# Designing a minibinder for the G domain of SEY1 homolog 1

A tryptophan on a beta strand is the landmark of this site on Protein SEY1 homolog 1 from Entamoeba histolytica. The target is the protein's GB1/RHD3-type G domain, and the binder is a 65-residue miniprotein. All structures and outcomes here are computer predictions, with binding judged by how a model scores the interface rather than by experiment.

Target sequence: GFNYNMLSILGPQNSGKSTLLNYLFDTDFAVLNEKNGRQRTTRGVWLGLVGDRKDIIIMDLEGSDGSIREDDLSFERKISLFSLSVCSVLMVNIWSHDVGRYGASNMSLLKNIFELNLQLFQKEDSPKTLILFVIRDRDQRKPFENTKSVLLEDIMKIWESVARPECFKRAPIDKFFDLEFTSLPHFKHDKELFIQEAKELKKRFDCKNQNTYFRPIY

Starting design: MTKEEFIKKSDAIEDKVVEKYKKQGLEVAFIAWNPDEPQILVFYFDKDDEVKDKLYTIDNEGNLQ

Computed backbone of the complex, before any changes:
Amino acid sequence: GFNYNMLSILGPQNSGKSTLLNYLFDTDFAVLNEKNGRQRTTRGVWLGLVGDRKDIIIMDLEGSDGSIREDDLSFERKISLFSLSVCSVLMVNIWSHDVGRYGASNMSLLKNIFELNLQLFQKEDSPKTLILFVIRDRDQRKPFENTKSVLLEDIMKIWESVARPECFKRAPIDKFFDLEFTSLPHFKHDKELFIQEAKELKKRFDCKNQNTYFRPIY
Amino acid sequence: MTKEEFIKKSDAIEDKVVEKYKKQGLEVAFIAWNPDEPQILVFYFDKDDEVKDKLYTIDNEGNLQ
Repeated sequence: GFNYNMLSILGPQNSGKSTLLNYLFDTDFAVLNEKNGRQRTTRGVWLGLVGDRKDIIIMDLEGSDGSIREDDLSFERKISLFSLSVCSVLMVNIWSHDVGRYGASNMSLLKNIFELNLQLFQKEDSPKTLILFVIRDRDQRKPFENTKSVLLEDIMKIWESVARPECFKRAPIDKFFDLEFTSLPHFKHDKELFIQEAKELKKRFDCKNQNTYFRPIY
Repeated sequence: MTKEEFIKKSDAIEDKVVEKYKKQGLEVAFIAWNPDEPQILVFYFDKDDEVKDKLYTIDNEGNLQ
């Protein structure tokens, strides 16, 4: 088995991933971008061992608008799908203003996540993946539960719409995924609160904490 | 080895790892890097298509330890 806790992160290039990763994991996202931008032939994902115990591997799956192209090498596709399938936590970084009916949402990102997982790694007894939605720039004027409810409704619509093998036509989402939701305030407008809440969120990625996101499901 | 040197040499190190495993009949799945402590974690498929991992330290010459 793996000796490390594996986390994948998805979000568009302009989704504030570097800010989130820096505050949660003390990462240097610029190093990640430099290597990824020059090294399509590498067999690896760029973020290495992070966290206070150096026990976390972060896999930055390329942004949601980078669809899997049919001319990609089958090995690189296999690696991407393997990376997605073995992570304990799939973190989805999403702007609050993209939630609900106020405009373009990250529906293609969520749909791609569901389709990839269903189409390629469909073992009945596989451990569930935790999808952690981190809602950025939380609107302080609304209760978070309202934003969560709207997002969950959209997630379920996407789940019902994805292409899937016949054996999973009627399978419920909780057969494959656990879903959790959290939020962070505006980085610029509420910076002190952002830092405070990010420190608390960081604790959820320590495998020794009682409420860790890195819970094995066997 | 400095972080910048490790990044610049990473392609050569990856090639060395892939060749090492290819000679054993094994396929490398992916490599995770820790440039702050020049280390790599190699994930590979064994003969049964199960993923295994192995940690290596990179010395100043770029050799796996």

Each step makes one change to the working design, the best-ranked sequence so far. The model cannot place the starting design on the target with confidence.

## The binder's helix, first strand and adjoining loop

Q: What does Lys3His do in the binder's first helix?

A: Lys3His ranks about level with the start and is not kept. Neither version has a reliable pose, so there are no contacts to compare.

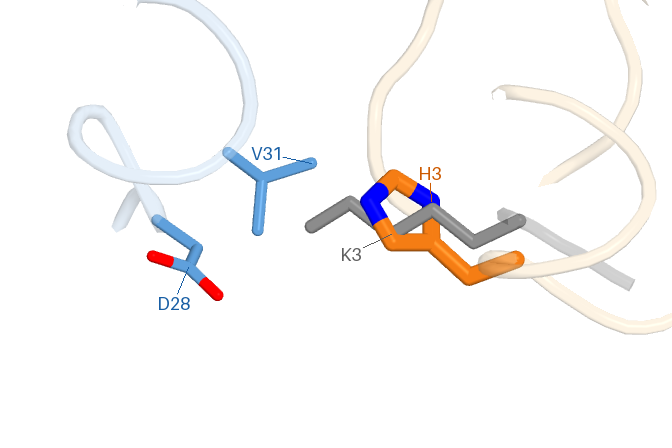
Lys3His near target Asp28 and Val31, with the old side chain gray, the new one orange and target residues blue. The close-ups each come from a single predicted structure, whose polar contacts are dashed; the discussion ignores those that don't recur across predictions.

Q: How does Glu27Thr fare in the binder's first strand?

A: Glu27Thr leaves the ranking essentially unchanged. Threonine generally suits strands, but the binder's placement stays uncertain, and the start remains the working design.

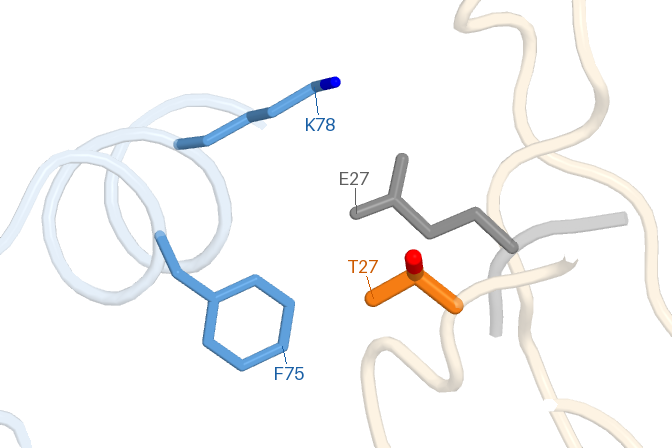
Glu27Thr with target Phe75 and Lys78.

Q: What comes of adding a charge to the helix with Ser10Asp?

A: Ser10Asp is comparable to the start by the score. There is still no trustworthy pose to interpret, and serine stays.

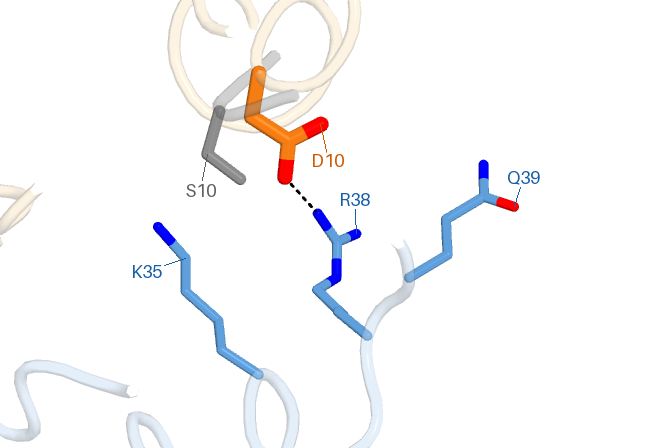
Ser10Asp with target Lys35, Arg38 and Gln39.

Q: What comes of adding a charge to the loop after the first strand with Asn34Asp?

A: Asn34Asp outperforms the start in silico and is carried forward. The previously unplaced binder now docks with confidence, its aspartate lying against target Leu49 and Lys54 and forming a salt bridge with the lysine. Neutral asparagine cannot make that charge pair, which probably helps position the loop.

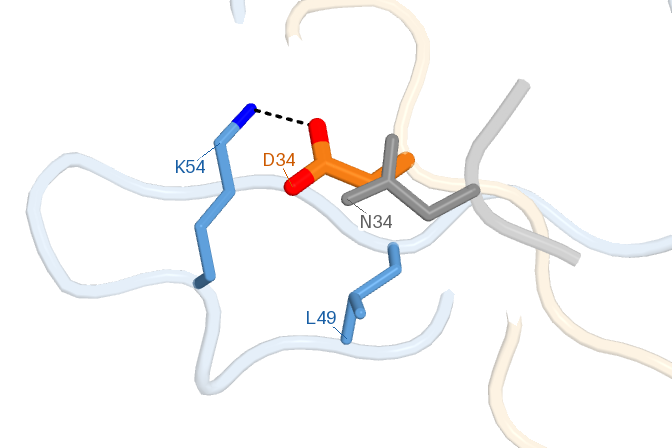
Asn34Asp with target Leu49 and Lys54.

Q: How does Asp11Trp, in the helix, compare with the working design?

A: Asp11Trp is predicted to bind more tightly and joins the working design. The aspartate forms salt bridges with target Lys35 and Arg38, whereas the tryptophan rests on target Gly37 and Arg43 in a shifted pose.

Binder Ser10 gains a hydrogen bond to target Arg43, and binder Phe30 settles against target Thr42 and Ile57. Losses include a backbone hydrogen bond between binder Trp33 and target Leu47. The benefit may come from this rearrangement as much as from the broad ring itself.

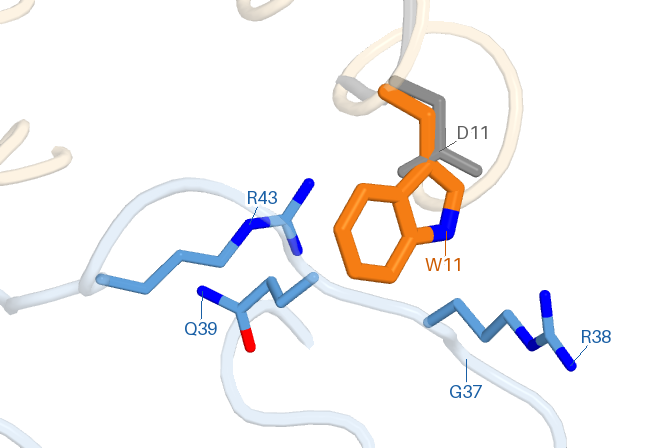
Asp11Trp, with the old binder laid onto the new pose, beside target Gly37, Arg38, Gln39 and Arg43.

## The face of the binder's sheet

Q: What is the effect of Leu41Ile in the binder's second strand?

A: Leu41Ile ranks far worse, so leucine stays. Leucine nestles against target Tyr4 and Trp46, but with isoleucine the model finds no convincing pose. Moving the branch closer to the backbone may spoil the fit against these rings.

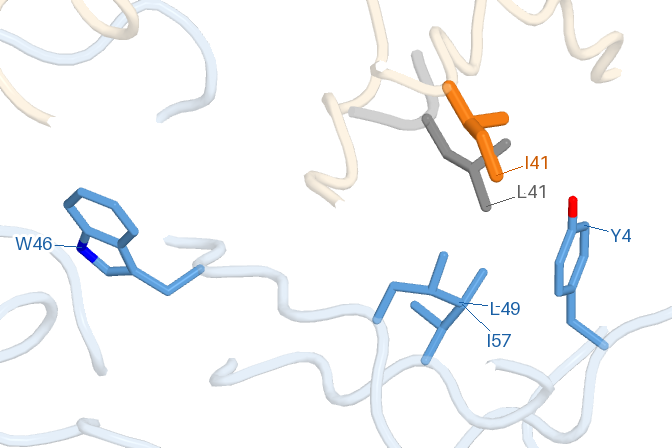
Leu41Ile with target Tyr4, Trp46, Leu49 and Ile57.

Q: What happens with Val51Leu in the third strand?

A: Val51Leu is far inferior by the score and is dropped. Valine touches target Phe82, and the longer leucine also reaches target Phe2. However, the pose shifts, and target Arg43 loses its hydrogen bond with binder Ser10 and its salt bridge with binder Glu14. Those losses seem to outweigh the added packing.

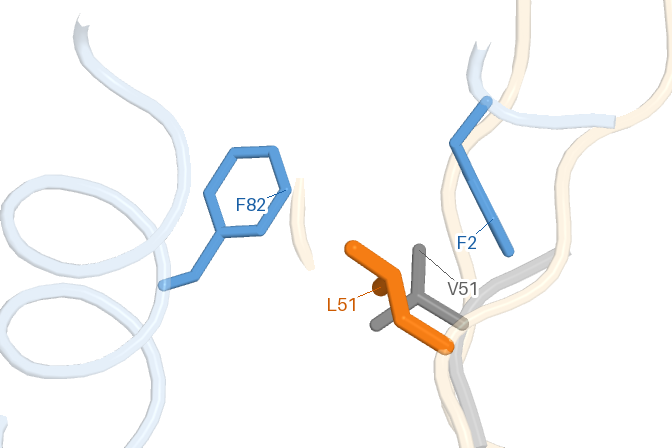
Val51Leu with target Phe2 and Phe82.

Q: Further along that strand, how does Leu55Met fare?

A: Leu55Met is predicted to bind much more weakly and is not kept. Leucine sits on target Trp46, while the methionine variant cannot be placed reliably. A flexible, unbranched chain may cover the ring less effectively.

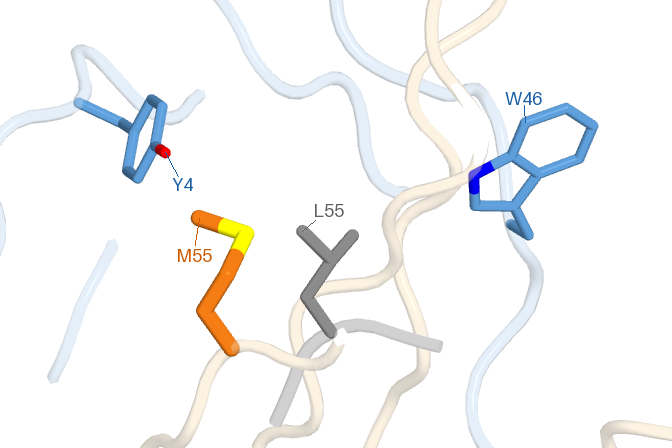
Leu55Met with target Tyr4 and Trp46.

Q: What does Val28Ile do in the first strand?

A: Val28Ile underperforms in silico, and valine remains. Valine only grazes target Thr41, Phe75 and Ile79, and isoleucine just brushes Phe75. The binder shifts, and its Ser10 and Glu14 again let go of target Arg43. New contacts from binder Phe6 and Ile7 apparently fail to compensate.

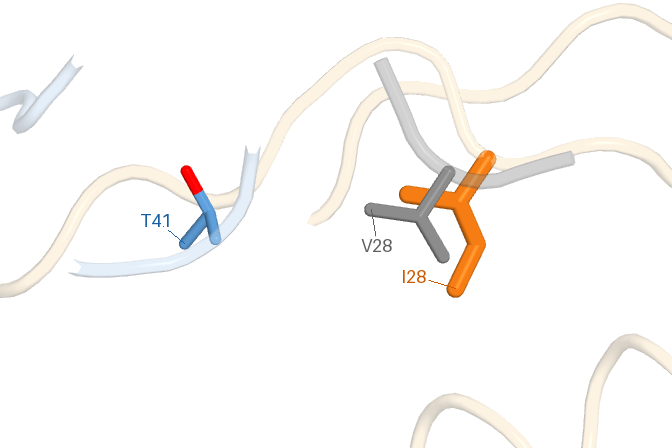
Val28Ile with target Thr41.

## Around the target's basic side chains

Q: Back on the helix, what follows from Trp11Glu?

A: Trp11Glu ranks far worse, so tryptophan is retained. The ring's contacts with target Gly37 and Arg43 give way to an uncertain pose. Both acidic residues tried here trail tryptophan, suggesting that a broad packing surface matters more than a charge opposite to the nearby arginines.

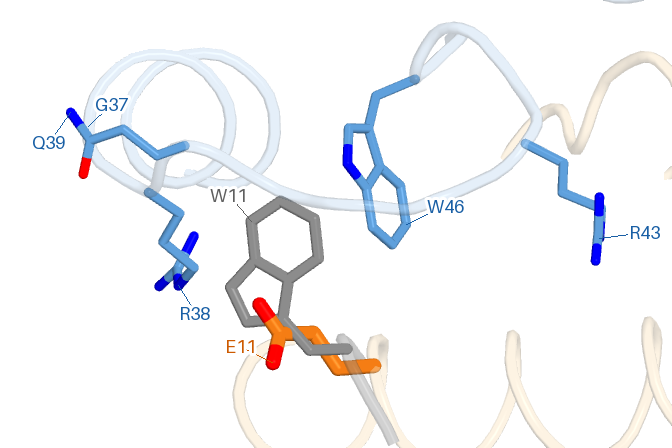
Trp11Glu with target Gly37, Arg38, Gln39, Arg43 and Trp46.

Q: How does the design respond to Asp49Asn in the third strand?

A: Asp49Asn underperforms by a wide margin in silico and is discarded. Aspartate makes a salt bridge with target Lys78, and with asparagine no dependable pose remains. The two side chains are similar in shape, so the missing charge is the likely cause.

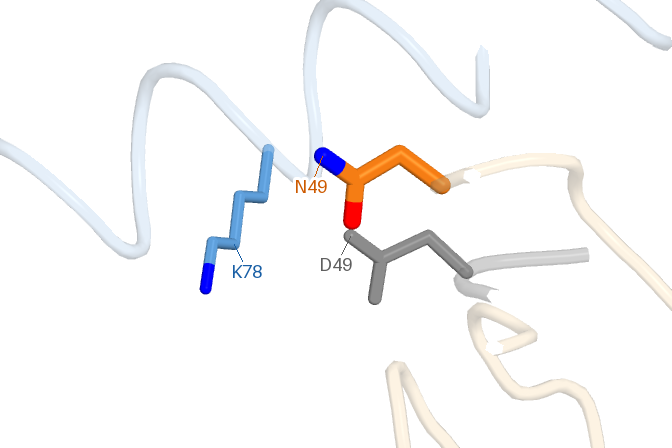
Asp49Asn with target Lys78.

## The paired strands and the neighbouring hydrophobic patch

Q: What does Trp33Tyr do where the binder's first strand pairs with the target?

A: Trp33Tyr is superior by the score and enters the working design. Both residues contact target Val31 and make backbone hydrogen bonds with target Gly44 and Trp46, but tyrosine also leans on target Arg43.

Binder Ile7 gains contact with target Val31, and binder Glu14 trades its packing against Arg43 for hydrogen bonds to target Thr41. The smaller ring may let the helix seat more comfortably.

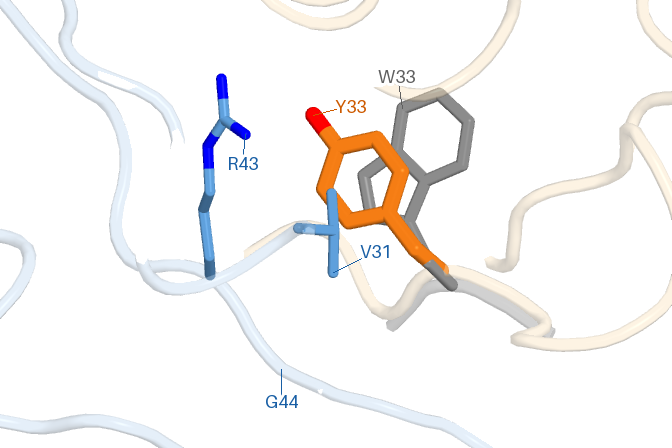
Trp33Tyr with target Val31, Arg43 and Gly44.

Q: At the same position, how does Tyr33Gln compare?

A: Tyr33Gln is predicted to bind far more weakly, and tyrosine stays. Glutamine preserves the backbone bonds and the contact with target Val31, but hydrogen-bonds to target Arg43 instead of packing against it. Binder Ser10 loses its bond to that arginine, and binder Glu14 its bond to the backbone of target Thr41, although some new packing appears. Taken together, the three residues suggest that a modest aromatic ring fits best.

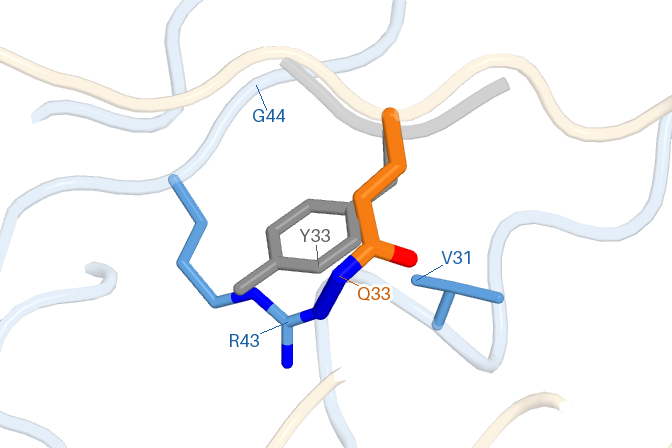
Tyr33Gln with target Val31, Arg43 and Gly44.

Q: With binder Tyr33 now in place, what does Val51Leu do?

A: Val51Leu again ranks far worse and is set aside. Leucine adds target Phe2 to valine's contact with Phe82, but the binder moves, and losses include the bond from its Ser10 to target Arg43. In both backgrounds, the extra bulk appears to displace the binder.

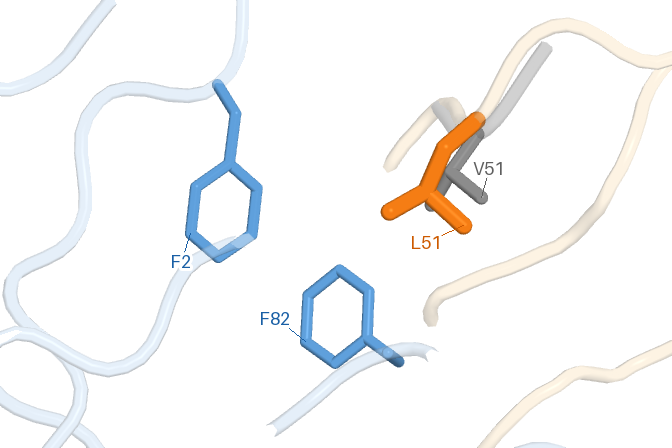
Val51Leu, with the old binder laid onto the new pose, beside target Phe2 and Phe82.

Q: What is the effect of Ile31His in the binder's first strand?

A: Ile31His is greatly inferior by the score, so isoleucine remains. Isoleucine lies against target Thr41 while its backbone pairs with target Thr42 and Gly44. With histidine, the model cannot settle on a pose. A beta-branched, nonpolar side chain probably supports both the strand's shape and its packing.

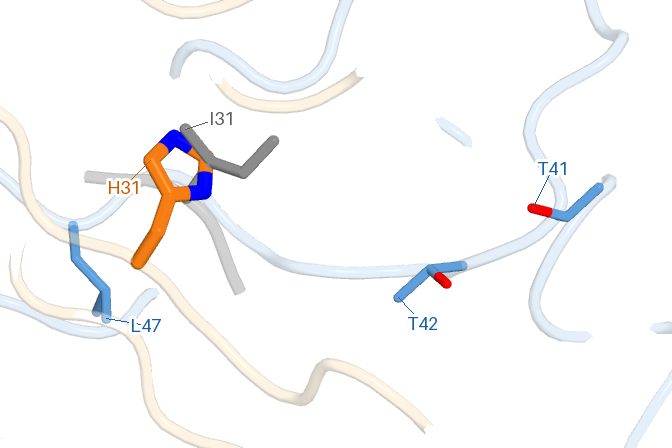
Ile31His with target Thr41, Thr42 and Leu47.

## The whole interface

The best design combines Asn34Asp, Asp11Trp and Trp33Tyr. It ranks far better than the start, and its interface is predicted with moderate confidence.

Final design: MTKEEFIKKSWAIEDKVVEKYKKQGLEVAFIAYDPDEPQILVFYFDKDDEVKDKLYTIDNEGNLQ

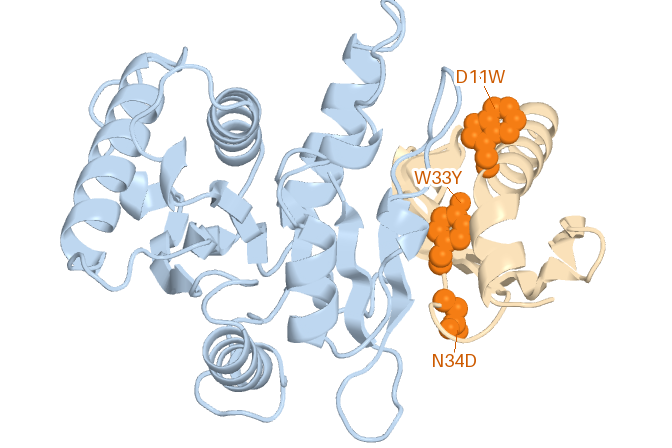
The final complex, with the target pale blue, the binder pale orange and side chains that differ from the start as orange spheres.

The predictions favor a binder strand that pairs with the backbone of target Thr42, Gly44 and Trp46, carrying isoleucine at binder position 31 and tyrosine at 33. Beside it, they favor closely fitted hydrophobic residues: binder Leu41 and Leu55 on target Trp46, and a small Val51 on target Phe82. Binder Phe30, Phe43 and Phe45 extend this surface, though no step tests them.

Aspartates are preferred at binder positions 34 and 49, facing target Lys54 and Lys78. On the helix, the model prefers tryptophan at position 11, which ends up against target Asn36, and poses in which binder Ser10 and Glu14 hold target Arg43.

The predictions argue against extra bulk at binder positions 28 and 51, reshaping the leucines at 41 and 55, removing the charge at 34 or 49, an acid at 11, histidine at 31 and glutamine at 33.